# Fitting an antibody to a DUF2170 family protein

This site on a DUF2170 family protein from Pseudomonadota poses a mixed chemical problem. Its strands carry both oily and polar side chains, and a neighbouring loop is rich in acids. Covering oily groups is generally favourable, but covering polar ones strips away water whose hydrogen bonds then need replacing. Here an antibody Fv faces both kinds of surface. All the structures and binding effects below are computed, and none has been measured.

Target sequence: MQSLLDQLRGLDALAGAAMGGLPVQLQPIPGSTPVVQVSIEGRDELPIFITSSDMQIICICYLWTEDEVKPERRTELLESLLDLNPSVPLSSFGRVDGRYVLTGALGRNARVEDVAREVAVLSDNAIDALDALSEFLN

Starting Fv: VH: QVQLVQSGAEVKKPGASVKVSCKAFGYRSTVYIIHWVRQAPGQGLEWVGWILPLFGITNYAQKFQGRVTMTRDTSISTAYMELSRLRSDDTAVYYCARLRGSISALDIWGQGTMVTVSS VL: DIQMTQSPSSVSASVGDRVTIACRASESVVNYLNWYQQRPGKAPQLLIYAASRLQSGVPSRFSGSGSGTDFTLTINSLQPEDFATYYCQQSYDGSFTFGGGTKLEIK

This is the structural model for those sequences.
């Protein structure tokens, strides 16, 4: 945990600046794997979670669950996500444990400035995804 | 209307358990941490712990470790706090409150649930 | 856990007065310090977050200051509705501990 927090020192100010000055807060989340929650003013329903492994820093935004998807349109949604992935900057759609996500990955030793850009772009992509894909949700 | 609505008052005997519910309305509750805070009659506010409903991850005040369990049911937007092996000094109003992560503060509070422990 | 100490425990004041309430943390909480107002029989309400920022809808007569370990809530030109108990609370380390409260009573 402390190693990840040290690496992310200043992320709140840098990510905020990249998003036009929005306030950003970091919250450590206890557990076996280090996780830091990133909360952005006006976007509290789309927090970003940052974790690390031996190989990478992973940024994750949870979008919706399987239960929130219109069953009759699920195949169309999945095809749309695959079609969108090549054009979504710095982020990719996926699923983790029945939850639809946008993720971005960086090298394990990424500079905090690069993480800040990833967070800003991921947050904007999440808003765009909810706007663009809301027709597929209950 | 954004709000938290708690279950009704409880009267319990020492040694029993109590489970208080906190239902969220008007916002997407799964990603917001819910805190539990209690207040004994005539006393100040005491932090009990929190739960992040998205992952079911909890963090408890040391005083309550081993006696408190926080759970959730995301399908009905409800968080729960269960306190076991009750004693008379657990008599209090128990509040749930939403953490607004972007400001690191408790911006929406439930109405409170009175729990009375008496023999 | 980070310990929060409020002083005074109670204050008697008149409408129109300026009141200052102090809060001290046992270790630095930077600016992760919040203030809540609790009227009798009601749930607490957020007044100030990040040491000095007013929550939406809070009158400008309320102000907060400080950083690190020493924080102050100030109420300028006290109004009848301000007679309540005030709590500080740190949100720095995930354990969210509260001060003991300051009861503001009408003189």

Numbering runs sequentially along each chain and follows no antibody scheme. Binder residues are marked VH or VL. In the starting model, CDR-H2 covers target I29, P30, F49 and Y62, CDR-H1 and CDR-H3 meet the loop around target D44 and E45, and CDR-L1 reaches target Q25. Each mutant is compared with the baseline, the best design so far.

## CDR-H3 and the light chain

What does VH L99N, a swap from oily to polar in CDR-H3, do?

Prediction: It scores far below the baseline. The leucine only grazes target Q27, yet with asparagine the Fv cannot be placed confidently on the target. So light a contact does not explain the loss, and the leucine may instead support the shape of its own loop. It stays.

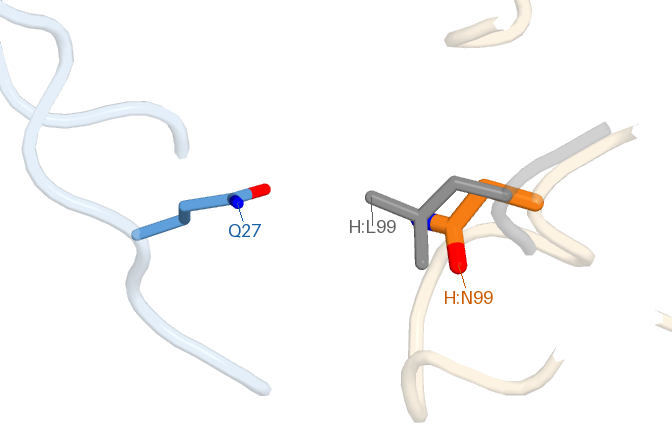
VH L99N beside target Q27, with the old side chain in gray, the new one in orange and the target in blue. These views use one predicted model apiece and draw its polar contacts as dashes; a bond that most other predictions lack is treated as absent in the text.

How does VL Y32Q, in CDR-L1, fare?

Prediction: This is a gain, and the mutant becomes the baseline. Tyrosine lies against target Q25 and hydrogen-bonds to it, whereas glutamine hardly reaches it. The contacts alone do not account for the improvement, though a smaller, flexible side chain may be easier to accommodate here.

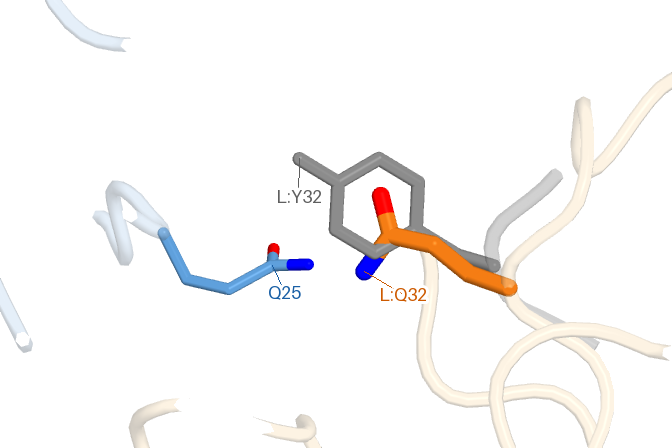
VL Y32Q with target Q25.

What follows when VH R100N takes a positive charge out of CDR-H3?

Prediction: A large loss, so arginine is kept. Its salt bridge to target D44 gives way to a faint touch from asparagine, and the neighbouring VH G101 loses its backbone hydrogen bond to the same acid. A short, neutral amide probably lacks both the reach and the charge to hold this arrangement together.

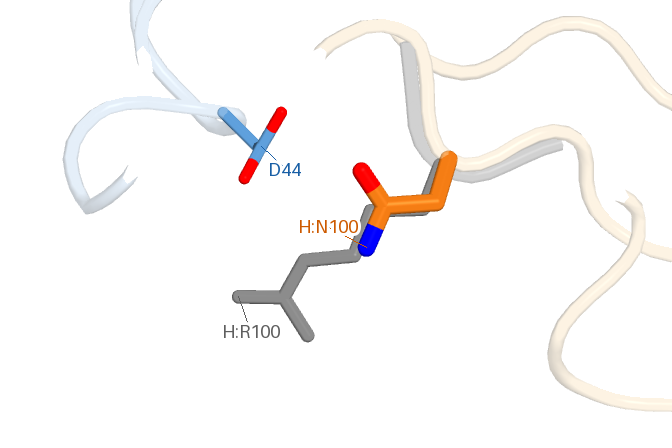
VH R100N with target D44.

And VH S104N, further along the same loop?

Prediction: The mutant scores above the baseline and replaces it. Serine and asparagine both skim target Q25 and Q27, so no clear change in contacts explains the gain. The longer amide may be a better match for the two glutamines.

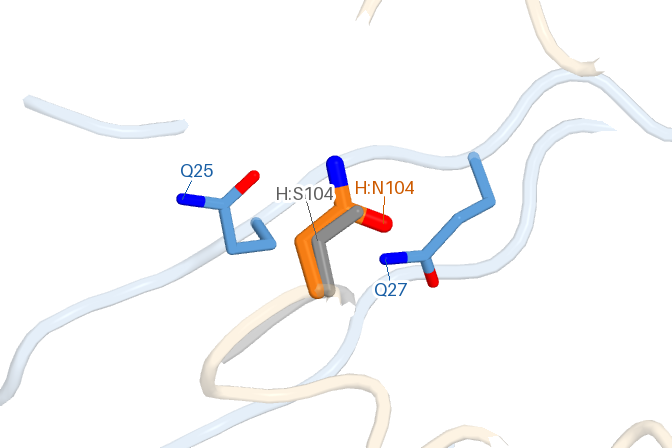
VH S104N with target Q25 and Q27.

What does that substitution do two residues earlier, as VH S102N?

Prediction: Here it brings a large loss. Serine nestles against target I40 and E41 and hydrogen-bonds to target D44 through both its backbone and its side chain. The asparagine mutant has no reliable modelled placement, which suggests that the small hydroxyl fits a space where an amide cannot. Serine remains.

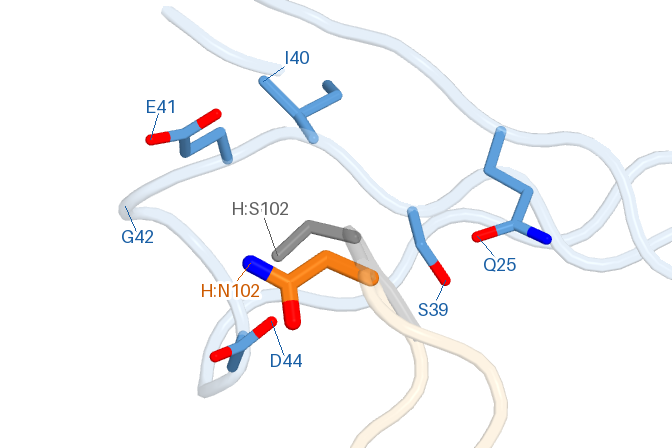
VH S102N with target Q25, S39, I40, E41, G42 and D44.

How does CDR-L3 respond to VL G94T?

Prediction: With a gain, which is carried forward. Glycine makes no lasting contact with the target, while threonine rests against target P28. A proline ring offers a small nonpolar surface, and covering it plausibly supplies the benefit.

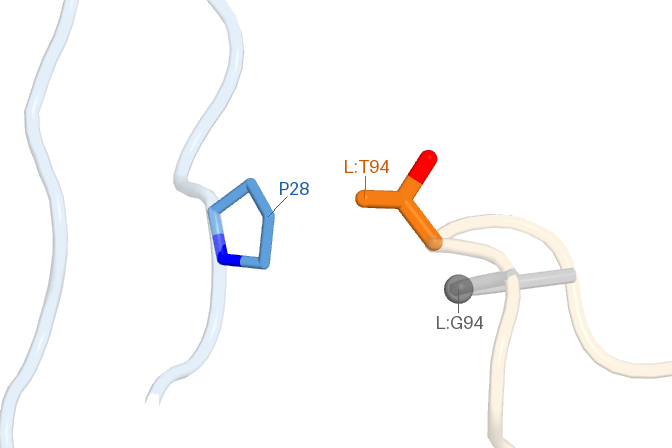
VL G94T with target P28.

What about the same swap in CDR-H3, VH G101T?

Prediction: It lands far below the baseline and is dropped. The glycine backbone hydrogen-bonds to target Q27 and D44, linking a strand to the acidic loop. With threonine, the modelled complex becomes uncertain. The position may have no room for a side chain, or may need a backbone shape that only glycine adopts easily.

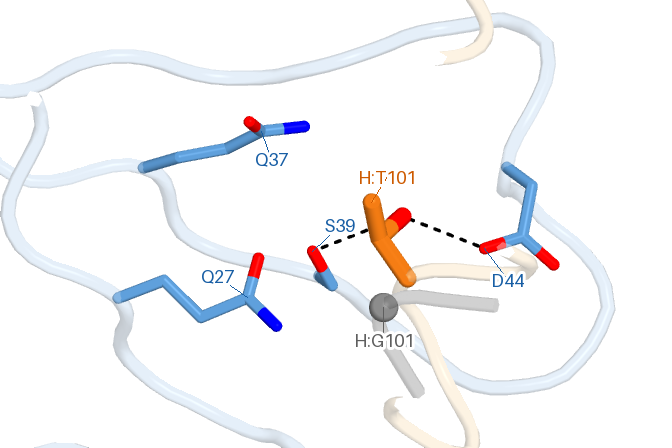
VH G101T with target Q27, Q37, S39 and D44.

## Along the acidic loop

What happens when VH Y32I replaces a ring in CDR-H1 with a branched side chain?

Prediction: The mutant scores about level with the baseline, which keeps its tyrosine. The ring lies against target D44 and E45, and isoleucine only brushes them. That packing seems to contribute little, perhaps because it supplies no charged partner for either acid.

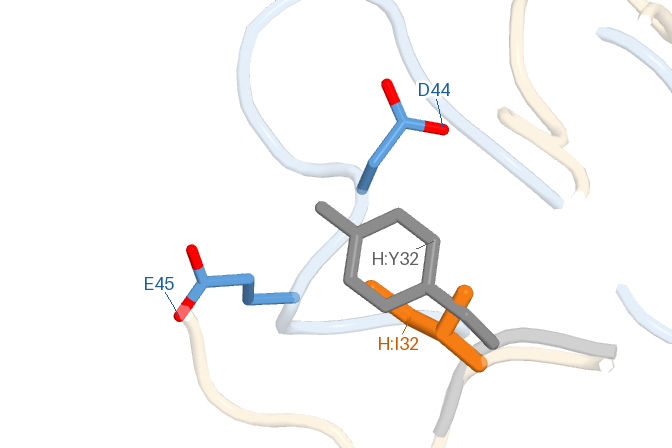
VH Y32I with target D44 and E45.

And putting a ring into CDR-H3, with VH I103F?

Prediction: The loss is large, and isoleucine stays. It has only a glancing contact with target Q25, whereas phenylalanine presses against target E41. The ring may shield that acid from water without offering a hydrogen bond, or its bulk may distort CDR-H3.

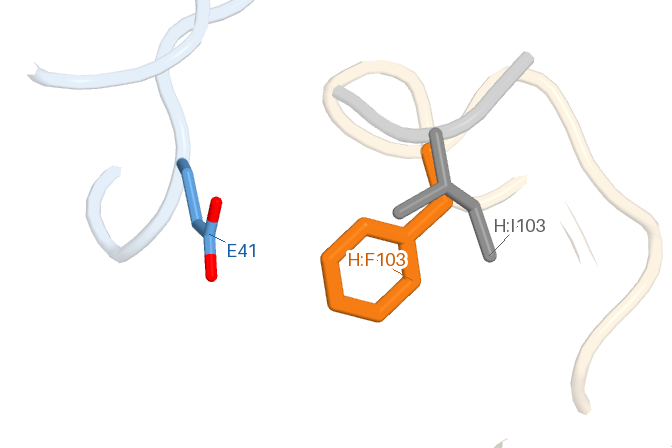
VH I103F with target E41.

## Around the aromatic patch

How does VH T30D, which adds an acid to CDR-H1, compare?

Prediction: Essentially a tie, so the baseline holds. Threonine has no consistent target contact. Aspartate forms a salt bridge with target R99, and VH L52 picks up packing against target I29. The cost of pulling water away from the two charges may cancel their attraction.

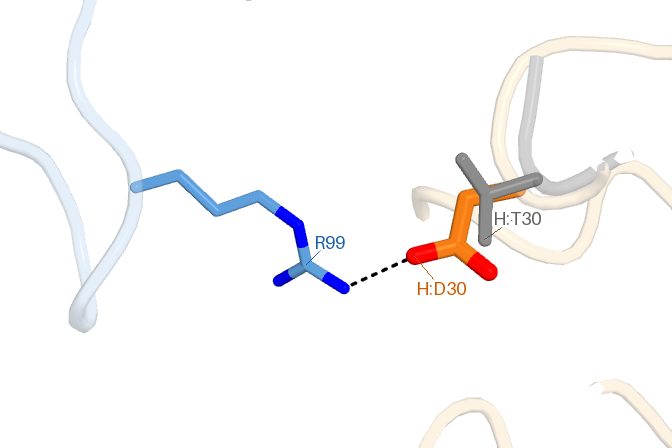
VH T30D with target R99.

What does the extra hydroxyl of VH F55Y do in CDR-H2?

Prediction: It makes little difference, and phenylalanine is retained. Both rings sit against target F49 and Y62, and tyrosine adds a hydrogen bond to the latter. Elsewhere, VH L52 gains contact with target I29, while VH R28 gains a salt bridge to target E68 and loses a hydrogen bond to the backbone of target E45. The shared ring packing probably matters more than these exchanges.

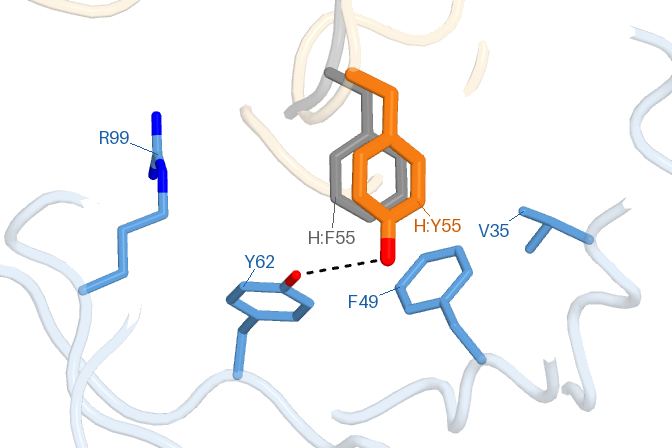
VH F55Y with target V35, F49, Y62 and R99.

## Where CDR-H3 meets target D44

How does the hydrophobic side chain of VH G101I fare?

Prediction: It scores far below the baseline and is set aside. Glycine's backbone bonds to target Q27 and D44 give way to a complex that cannot be modelled with confidence. Isoleucine, like threonine, branches close to the backbone and may crowd or strain the loop.

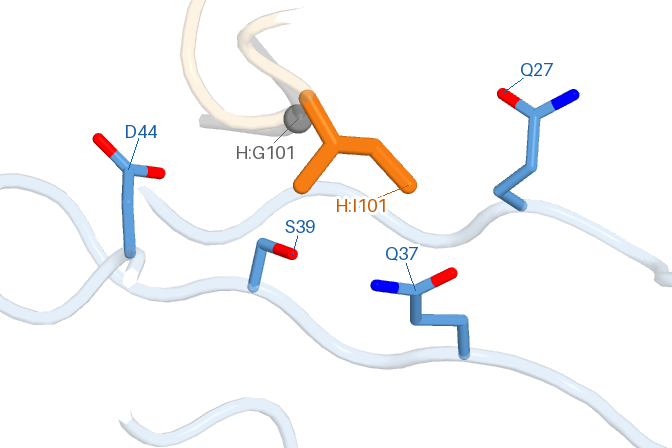
VH G101I with target Q27, Q37, S39 and D44.

What does proline do next door, in VH R100P?

Prediction: A loss, leaving arginine in place. Proline packs against target D44 but cannot form the salt bridge. VH S102 also loses its packing against target S39 and I40, as does VH W50 against target I29. The drop is milder than with asparagine, but both results suggest that the charge pair matters.

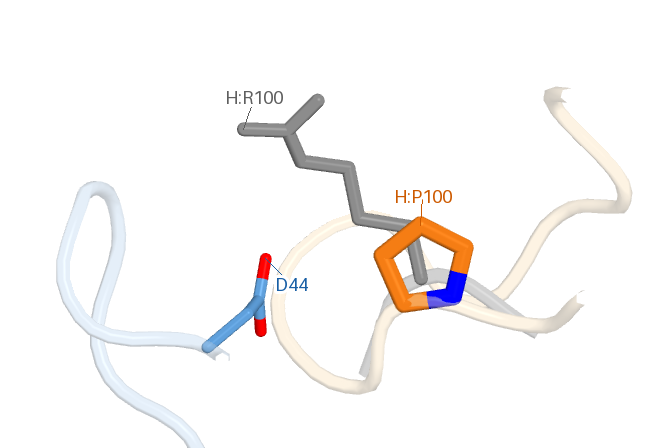
VH R100P with target D44.

How does VH G101D, with its short, charged side chain, score?

Prediction: Far below the baseline, so glycine stays. Where glycine bonds to target Q27 and D44, aspartate yields no trustworthy placement. Repulsion from target D44 could contribute, but neutral threonine and isoleucine also bring large losses, making space or backbone shape the likelier common cause.

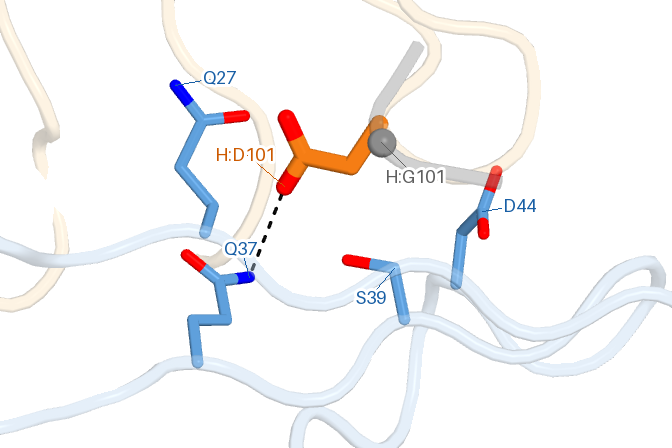
VH G101D with target Q27, Q37, S39 and D44.

## What this target wants

The best design combines VL Y32Q, VH S104N and VL G94T. It scores far above the start, and its interface is predicted with confidence.

Best design: VH: QVQLVQSGAEVKKPGASVKVSCKAFGYRSTVYIIHWVRQAPGQGLEWVGWILPLFGITNYAQKFQGRVTMTRDTSISTAYMELSRLRSDDTAVYYCARLRGSINALDIWGQGTMVTVSS VL: DIQMTQSPSSVSASVGDRVTIACRASESVVNQLNWYQQRPGKAPQLLIYAASRLQSGVPSRFSGSGSGTDFTLTINSLQPEDFATYYCQQSYDTSFTFGGGTKLEIK

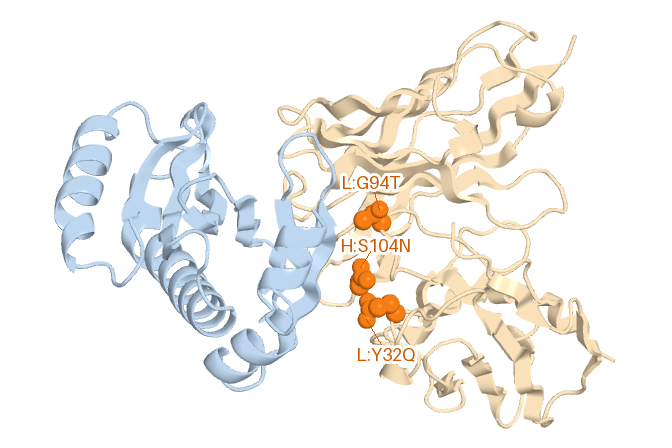
The whole final complex, with the target in pale blue, the binder in pale orange and the side chains that differ from the start as orange spheres.

The predictions favor a CDR-H3 built around target D44: arginine at VH 100 for the salt bridge, glycine at VH 101 for backbone hydrogen bonds, and a small serine at VH 102. They also favor keeping the flanking aliphatic residues, VH L99 and VH I103, although these scarcely touch the target.

Near target Q25, the preference is for amides: glutamine at VL 32 and asparagine at VH 104, which packs against that target residue in the final model. Threonine at VL 94 covers target P28.

The modelled hydrophobic contact comes largely from VH W50, L52, L54, F55 and I57, spread over target I29, P30, F49 and Y62, while VH R28, V31 and Y32 line the acidic loop. Of these, only VH 55 and VH 32 are varied, and they tolerate tyrosine and isoleucine respectively.

The predictions argue against removing the charge at VH 100, adding bulk at VH 101 to 103, or putting a polar amide at VH 99. An extra salt bridge to target R99 or hydrogen bond to target Y62 brings no clear predicted gain, so preserving the close fit around target D44 comes first.